Q: The target is a phage gp6-like head-tail connector protein: MEFATLDEVKHHLRYDDNDHDKILKIYLQTATLLVKNYITDEITNEMLPVLKTATLLMTGYFDDNRNSENGAEFGNFLPAPVRQILSPYRTPTI

The starting nanobody, numbered sequentially along its chain, is: EVQLVESGGGLVQPGGSLRLSCTTSTSLYRAVIMGWYRQAPGKQRELVASIGTDGLSYYADSMKGRFTISRDNARNTVFLEMNNLTTEDTAVYYCNALVLLTGGRIRRYWGQGTQVTVSS

Structure prediction before any mutation:
């Protein structure tokens, strides 16, 4: 299950055509996997608005760095703004 | 540590074809997005093609219809088939992967690159 729709991604990133739908779908799928991999709690309906926001932010990072020339440096974790909104749903592991 | 190893580059005449391979040391199911990039002398690196875990693919406009990205999950390998090559396709081609790691970690890996030269 993805936490946002392609239309929501396009709205978030201000796309008004279909020329980039395939790459945006790839970003959406990837972002969903990264968010799922980061949280440790079981997903509840209460969480869904936050998971959507995190997913949309991640698609923005991917889109800004499509050619990798500007270098999105995630380090070993998601970008800090994304980690901050997900932090209530993550218990750090040893 | 994940390693990406490209192969299949070389010298080809205009109109020719090449197949590039990128073999990873990790399962492709953990490589949540993979792609091919290229950098010609004096130019910036540019995206050529991307592929997601389910096989959905994207191509930059100048490559559409000529290049095909695919994946073989059993061999942990991603391919780029390049057809109808021109001298403007001469570049070093790099494989790239975004990999899920344990503990909620992620990391982007680059291969060392493989040279493609299109010359008569």
């Amino acid at each position: 299950m993805e936490f946002a729709t392609l239309d929501e991604v396009k709205h978030h990133l201000r796309y008004d055509d279909n020329d980039h739908d395939k790459i945006l779908k790839i970003y959406l799928q990837t972002a969903t996997l990264l968010v799922k991999n980061y949280i440790t709690d079981e997903i509840t309906n209460e969480m869904l608005p936050v998971l959507k926001t995190a997913t949309l932010l991640m698609t923005g990072y991917f889109d800004d760095n499509r050619n990798s020339e500007n270098g999105a440096e995630f380090g070993n974790f998601l970008p800090a703004p994304v980690r901050q909104i997900l932090s209530p749903y993550r218990t750090p592991t040893i | 540590e994940v390693q990406l190893v490209e192969s299949g580059g070389g010298l080809v005449q205009p109109g020719g074809s090449l197949r590039l391979s990128c073999t990873t040391s990790t399962s492709l199911y953990r490589a949540v997005i993979m792609g091919w990039y290229r950098q010609a002398p004096g130019k910036q690196r540019e995206l050529v093609a991307s592929i997601g875990t389910d096989g959905l693919s994207y191509y930059a406009d100048s490559m559409k219809g000529r290049f095909t990205i695919s994946r073989d999950n059993a061999r942990n390998t991603v391919f780029l088939e390049m057809n109808n090559l021109t001298t403007e396709d001469t570049a070093v081609y790099y494989c790239n992967a975004l990999v899920l790691l344990t503990g909620g970690r992620i990391r982007r890996y680059w291969g060392q690159g493989t040279q493609v030269t299109v010359s008569s």

A: All the structures and binding changes here are a model's predictions rather than measurements.

Q: What does Val32Leu + Asp54Leu + Arg108Tyr do to the binder in the first trial?

A: The binder's Val32 lies against target Thr30 and Leu33, Asp54 hydrogen-bonds to target Gln29, and Arg108 grazes target Phe62. The calculation favors the trio, making it the best design so far. Leu32 meets target Thr30 and Leu34, Leu54 rests on Gln29, and Tyr108 reaches target Gly71 and Phe74. More buried nonpolar surface may explain the gain, though no single mutation can be credited.

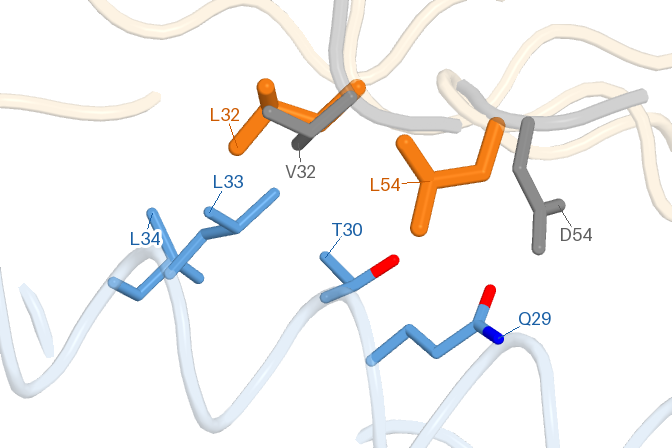
Val32Leu and Asp54Leu are shown with old side chains gray, new ones orange, and target Gln29, Thr30, Leu33 and Leu34 blue. These views use one predicted model apiece and draw its polar contacts as dashes; the discussion ignores those that don't recur across predictions.

Q: How does Ser57Gly + Leu100Ile fare on that design?

A: Ser57 in CDR2 brushes target Lys22 and Ile26, while Leu100 in CDR3 sits against target Asn37. The pair is strongly disfavored and dropped. Gly57 stays marginal, Ile100 only skims target Leu34 and Asn37, and binder Ile106 loses target Leu78. Isoleucine's branching near the backbone may fit poorly, or glycine may loosen CDR2.

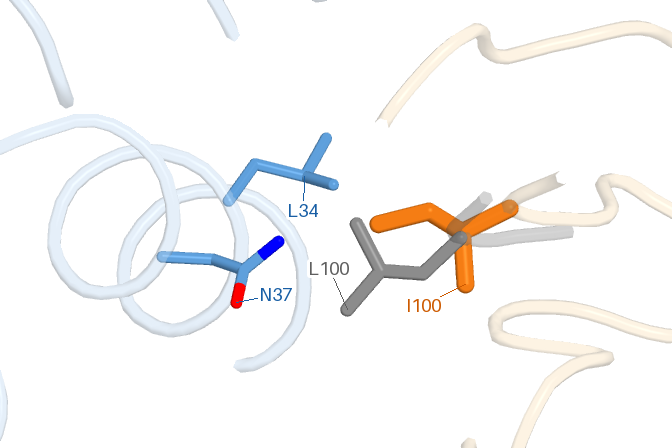
Leu100Ile is shown beside target Leu34 and Asn37.

Q: What about Ser57Thr + Ile106Leu?

A: Ser57 is peripheral, whereas Ile106 in CDR3 nestles among target Leu34, Phe74 and Leu78. This trial is disfavored, so neither mutation stays. Thr57 remains peripheral, and Leu106 holds Leu34 and Phe74, with a backbone hydrogen bond to target Asn76, but gives up Leu78. That lost hydrophobic contact may contribute.

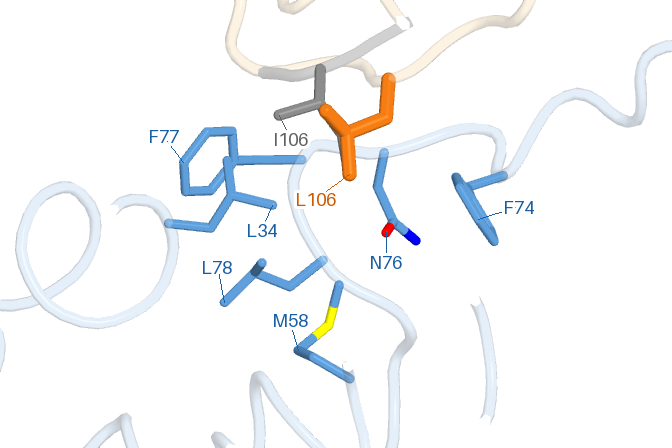
Ile106Leu is shown with target Leu34, Phe74, Asn76 and Leu78.

Q: And Leu100Ile + Ile106Leu together?

A: Leu100 contacts target Asn37, and Ile106 contacts target Leu34, Phe74 and Leu78. The calculation disfavors the combination. Ile100 hardly reaches Leu34, Leu106 again lacks Leu78, and binder Arg105 leaves target Phe77. Both swaps preserve size and hydrophobicity, which suggests that side-chain shape matters here.

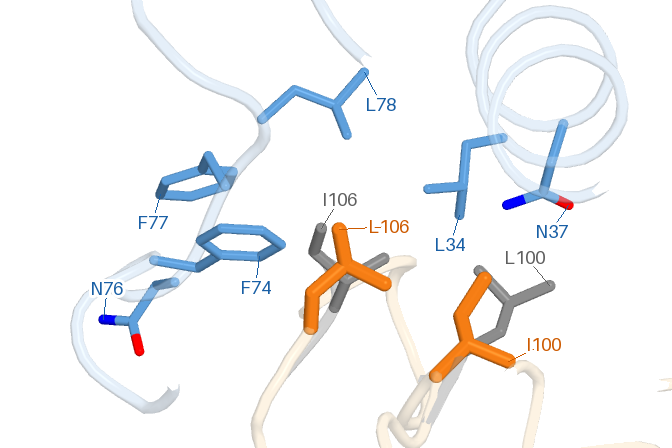
Leu100Ile and Ile106Leu are shown with target Leu34, Asn37, Phe74 and Leu78.

Q: What happens with Gly52Asn + Leu56Gly in CDR2?

A: Gly52 lies just within reach of target Ile26, and Leu56 covers target Lys22, Lys25 and Ile26 along a helix. The result is strongly disfavored. No reliable binding pose emerges, so the new contacts are unknown. Glycine removes the side chain that covers the helix, and asparagine may crowd position 52.

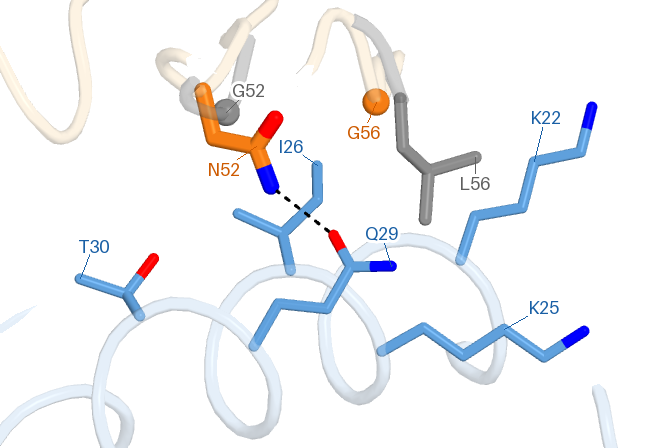
Gly52Asn and Leu56Gly are shown near target Lys22, Lys25 and Ile26.

Q: How about Leu56Phe + Gly104Phe?

A: Leu56 rests on that same helix, and Gly104 in CDR3 grazes target Asn37. The calculation heavily disfavors this pair and cannot place the binder with confidence. A rigid ring may be too bulky at 56, or CDR3 may need glycine's backbone freedom at 104.

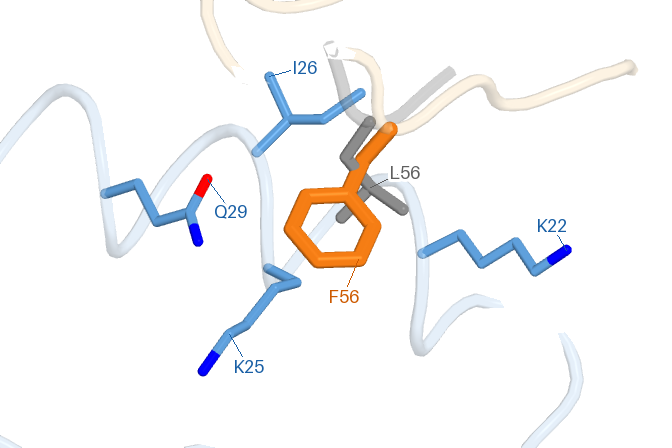
Leu56Phe is shown with target Lys22, Lys25, Ile26 and Gln29.

Q: What comes of Ile33Val + Arg105Thr?

A: Ile33 in CDR1 fits against target Ile26, Tyr27 and Thr30, while Arg105 lies along target Asn76 and Phe77. This variant is strongly disfavored, and its pose is uncertain. Both side chains get shorter, so reduced packing against the helix, the loop or both is a plausible cause.

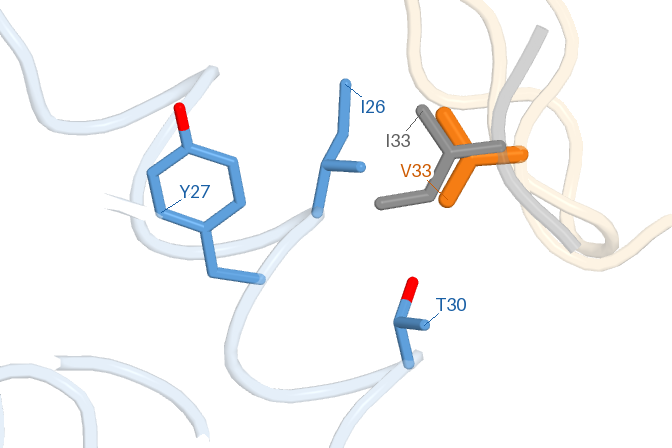
Ile33Val is shown beside target Ile26, Tyr27 and Thr30.

Q: And Leu100Ser + Thr102Leu?

A: Leu100 leans on target Asn37, and Thr102 has no lasting contact. The pair is disfavored. Ser100 only brushes Asn37, Leu102 finds no steady partner, and binder Ile33 loses target Tyr27. The trial seems to remove a useful leucine and add one where it has little to bury against.

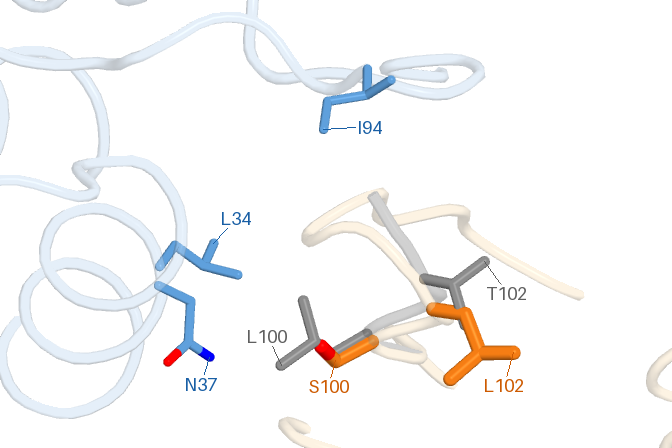
Leu100Ser and Thr102Leu are shown with target Leu34, Asn37 and Ile94.

Q: How does Leu56Phe + Gly104Lys compare?

A: Leu56 spans target Lys22, Lys25 and Ile26, with Gly104 near target Asn37. Against the best design so far, this is strongly disfavored, leaving no dependable pose. Both trials containing Phe56 also replace Gly104, so the ring's effect cannot be separated from the loss of glycine.

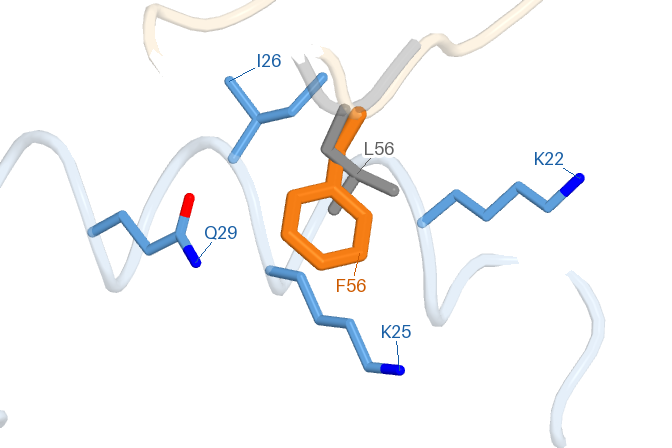
Leu56Phe is shown beside target Lys22, Lys25, Ile26 and Gln29.

Q: What does Leu98Asp + Ile106Met do?

A: Leu98 in CDR3 touches target Phe62, and Ile106 occupies the target's Leu34, Phe74 and Leu78 patch. The calculation disfavors this by a wide margin, with no trustworthy pose. Burying aspartate's charge against a phenylalanine is probably costly, though the flexible methionine could contribute too.

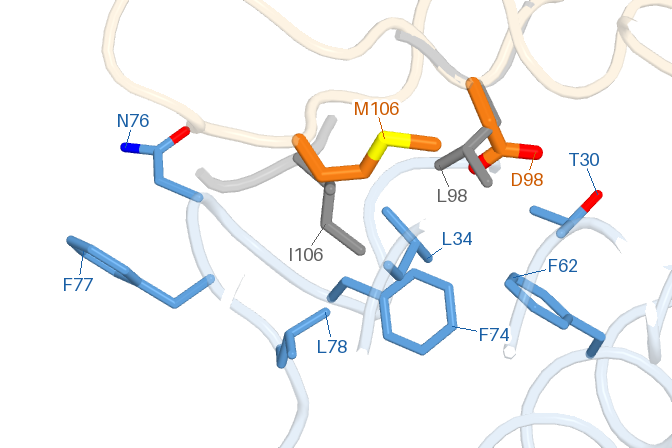
Leu98Asp and Ile106Met are laid onto the earlier design's pose, near target Leu34, Phe62, Phe74 and Leu78.

Q: What about Ile51Leu + Ser57Glu + Tyr58Lys?

A: Ile51 skims target Ile26, Ser57 skims target Lys22 and Ile26, and Tyr58 rests on target Lys22 and Ile23. The set is strongly disfavored, and the binder's placement becomes unclear. Lys58 might bring a positive charge close to Lys22, but three simultaneous mutations leave the cause open.

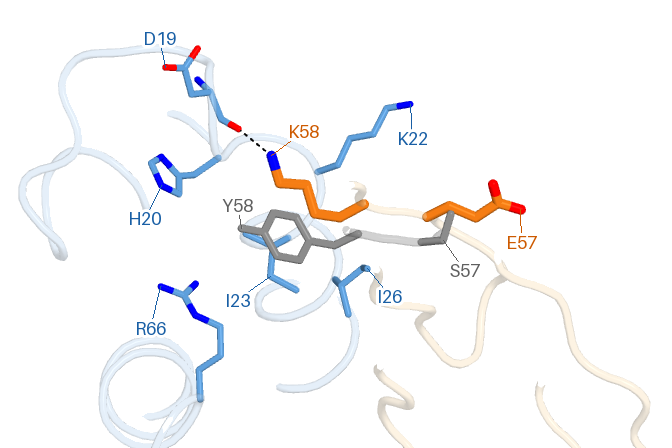
Ser57Glu and Tyr58Lys are shown with target Lys22, Ile23 and Ile26.

Q: And Leu101Asp + Ile106Leu?

A: Leu101 has no steady partner, while Ile106 still contacts target Leu34, Phe74 and Leu78. The pair is favored and joins the first trial's mutations in the best design so far. Leu106 now meets target Leu34, Phe74 and Phe77, with backbone hydrogen bonds to Phe74 and Gly75. Binder Gly104 also pairs with the Phe77 backbone, and binder Leu100 settles against that residue.

Asp101 makes no stable contact. Since Ile106Leu appears in two disfavored pairs, context seems to matter: an aspartate facing solvent may help CDR3 align with the target loop.

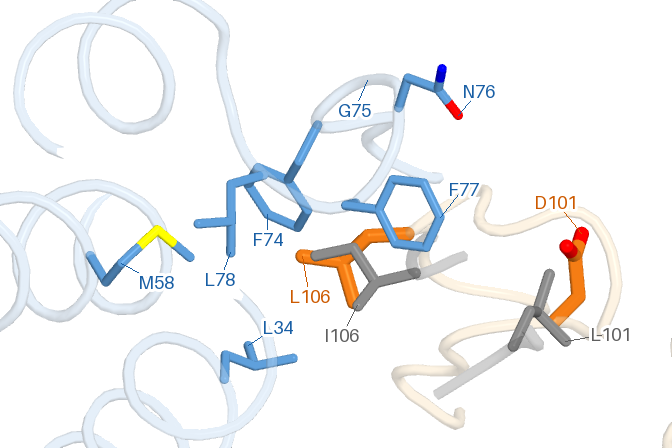
Leu101Asp and Ile106Leu are shown with target Leu34, Phe74, Gly75 and Phe77.

Q: How does Leu54Ile + Leu100Tyr fare from there?

A: Leu54 touches target Gln29, and Leu100 touches target Phe77. The calculation strongly disfavors the change. Ile54 keeps Gln29, while Tyr100 contacts target Leu34 and Phe77 and hydrogen-bonds to the latter's backbone. Binder Leu106, however, loses Phe77, so the larger ring may gain its contacts at a neighbor's expense.

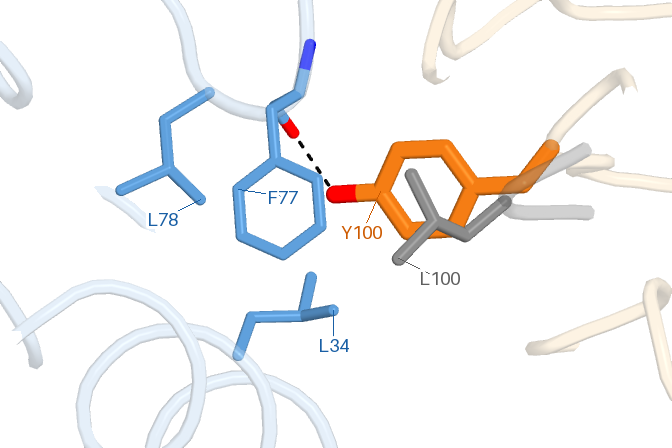
Leu100Tyr is shown beside target Leu34, Phe77 and Leu78.

Q: What happens with Leu106Arg + Arg107Phe?

A: Leu106 sits among target Leu34, Phe74 and Phe77, and Arg107 forms a salt bridge with target Glu73. This trial is heavily disfavored and yields no reliable pose. It probably mismatches both sites, offering a charge to the hydrophobic patch and a nonpolar ring to the glutamate.

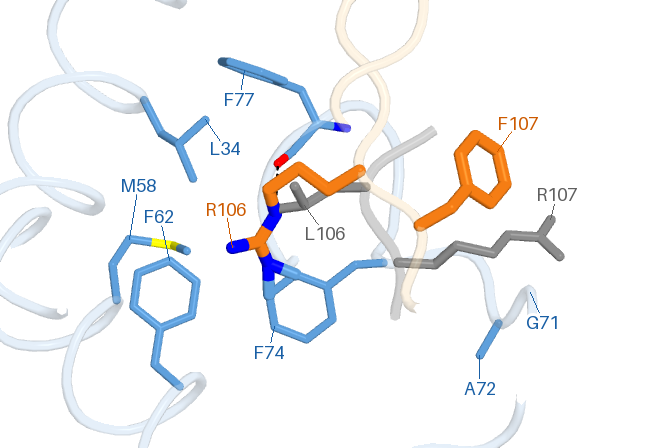
Leu106Arg and Arg107Phe are shown with target Leu34, Ala72, Phe74 and Phe77.

Q: And Leu106Glu + Tyr108Trp?

A: Leu106 fills that patch, while Tyr108 contacts target Asn65 and Phe74 and pairs backbones with target Ala72. The variant is strongly disfavored, with its contacts unresolved. Taking glutamate out of water is likely expensive, and tryptophan may be too large for the tyrosine's space.

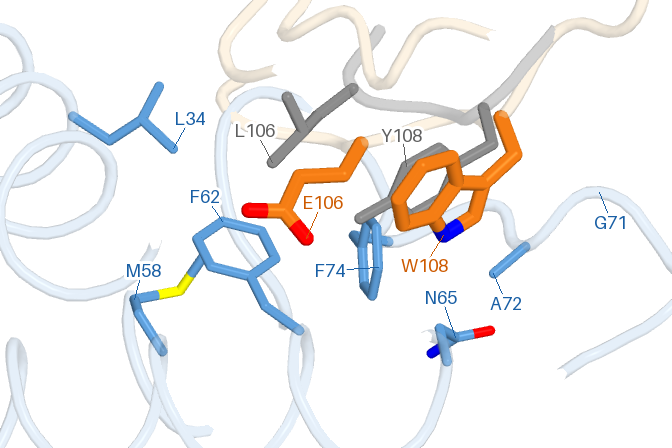
Leu106Glu and Tyr108Trp are laid onto the earlier design's pose, near target Leu34, Asn65, Ala72 and Phe74.

Q: What does Ile33Leu + Leu106Ile do?

A: Ile33 meets target Ile26, Tyr27 and Thr30, and Leu106 meets target Leu34, Phe74 and Phe77. The calculation sharply disfavors these swaps and settles on no clear pose. Isoleucine at 106 is compatible with the earlier designs, so altered branching at 33 is a suspect, though CDR3 with Asp101 may also prefer leucine.

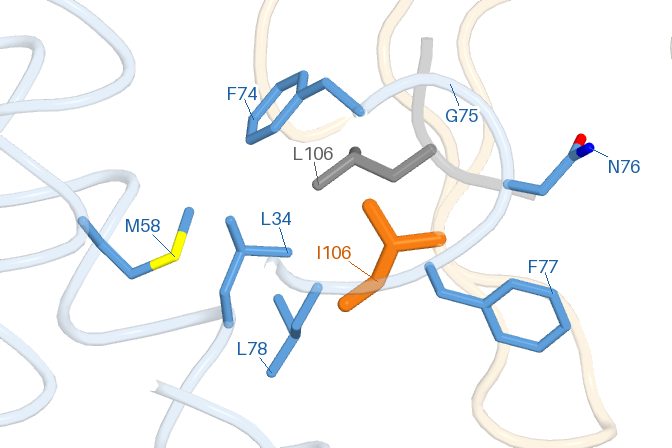
Leu106Ile is shown with target Leu34, Phe74, Gly75 and Phe77.

Q: How about Tyr58Ser + Leu106Thr + Arg107Thr?

A: Tyr58 lies on target Lys22 and Ile23, Leu106 occupies the hydrophobic patch, and Arg107 pairs with target Glu73. The trio is strongly disfavored. Ser58 keeps both neighbors, but Thr106 loses target Phe77 and the backbone bond to Gly75, and Thr107 loses the salt bridge. Binder Tyr108 also releases target Ala72 and Phe74, suggesting that CDR3 loosens along the target loop.

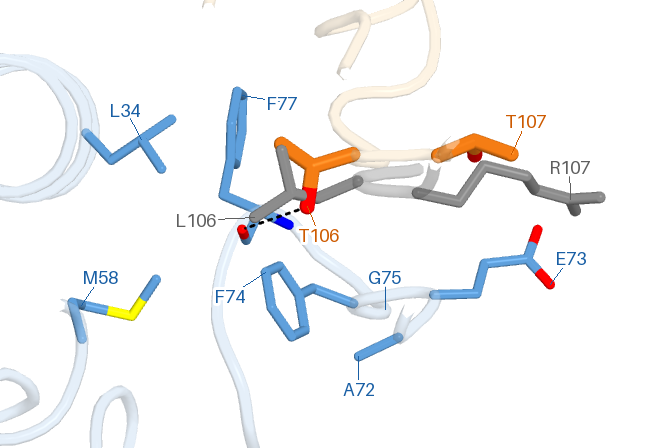
Leu106Thr and Arg107Thr are shown with target Glu73, Phe74, Gly75 and Phe77.

Q: What comes of Leu32Phe + Met34Val in CDR1?

A: Leu32 contacts target Thr30 and Leu34, while binder Met34 has no steady contact. The calculation strongly favors the pair, and both enter the best design so far. Phe32 covers target Leu33 as well as Thr30 and Leu34, and Val34 still has no partner. In the binder's framework, Tyr37 and Arg45 gain contacts with target Asn67. The broad ring plausibly covers the helix better, although Val34 could help indirectly.

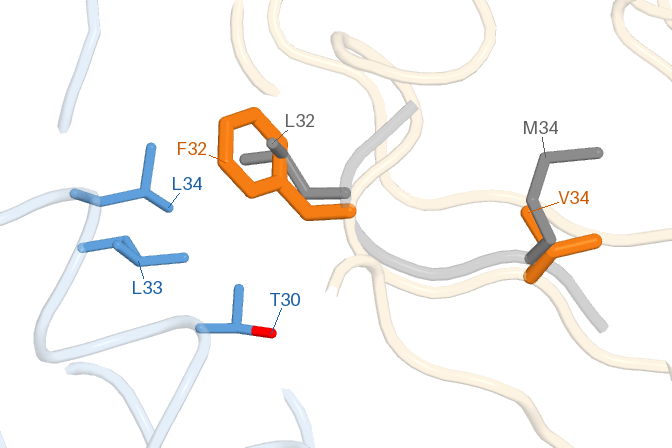
Leu32Phe and Met34Val are shown with target Thr30, Leu33 and Leu34.

Q: And Gly52Tyr + Leu100Val?

A: Gly52 grazes target Ile26, and Leu100 rests against target Phe77. This is strongly disfavored, with no dependable pose. Tyrosine, like asparagine earlier, may lack room at 52, and valine may be too short to reach Phe77.

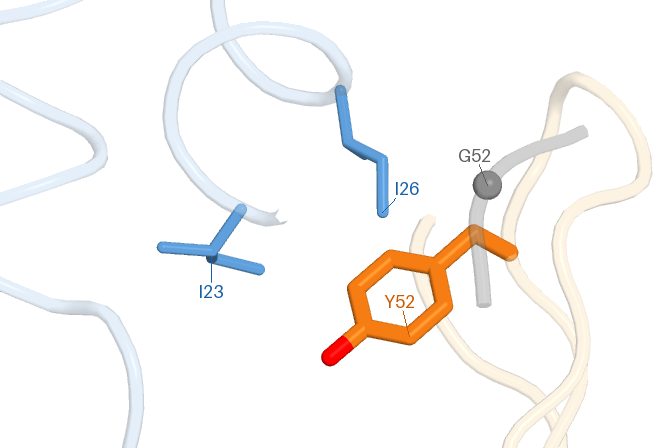
Gly52Tyr is shown near target Ile23 and Ile26.

Q: Which design is best overall?

A: It carries Val32Phe + Met34Val + Asp54Leu + Leu101Asp + Ile106Leu + Arg108Tyr. The calculation strongly favors it over the start and predicts its interface with confidence.

Its sequence is: EVQLVESGGGLVQPGGSLRLSCTTSTSLYRAFIVGWYRQAPGKQRELVASIGTLGLSYYADSMKGRFTISRDNARNTVFLEMNNLTTEDTAVYYCNALVLDTGGRLRYYWGQGTQVTVSS

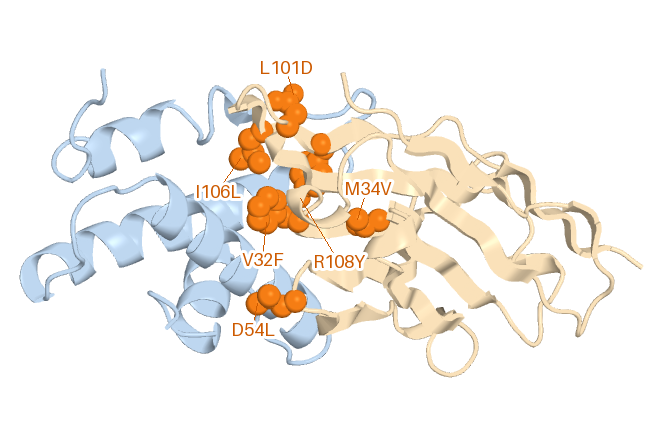
The whole final complex is shown with the target pale blue, the binder pale orange, and side chains that differ from the start as orange spheres.

Q: What does this target want from a binder?

A: The predictions favor hydrophobic cover for the target helix from Lys22 to Leu34, supplied by binder Phe32, Ile33, Leu54, Leu56 and Tyr58. They also favor leucines at binder positions 98, 100 and 106, plus Tyr108, around the target's Phe62, Phe74 and Phe77. Binder residues 104, 106 and 108 pair their backbones with the target loop from Ala72 to Phe77. Polar residues complete the modelled interface: binder Arg105 and Arg107 lie by target Glu73, and framework Tyr37 and Arg45 hydrogen-bond to the target stretch from Arg66 to Ser68.

The predictions disfavor variants with a charge at binder position 98, a charged or polar residue at 106, or replacements for Gly52, Gly104, Ile33, Leu56 or Leu100, even by close relatives. Because every trial combines mutations, these preferences are inferences, and a substitution can fare differently when its neighbors change.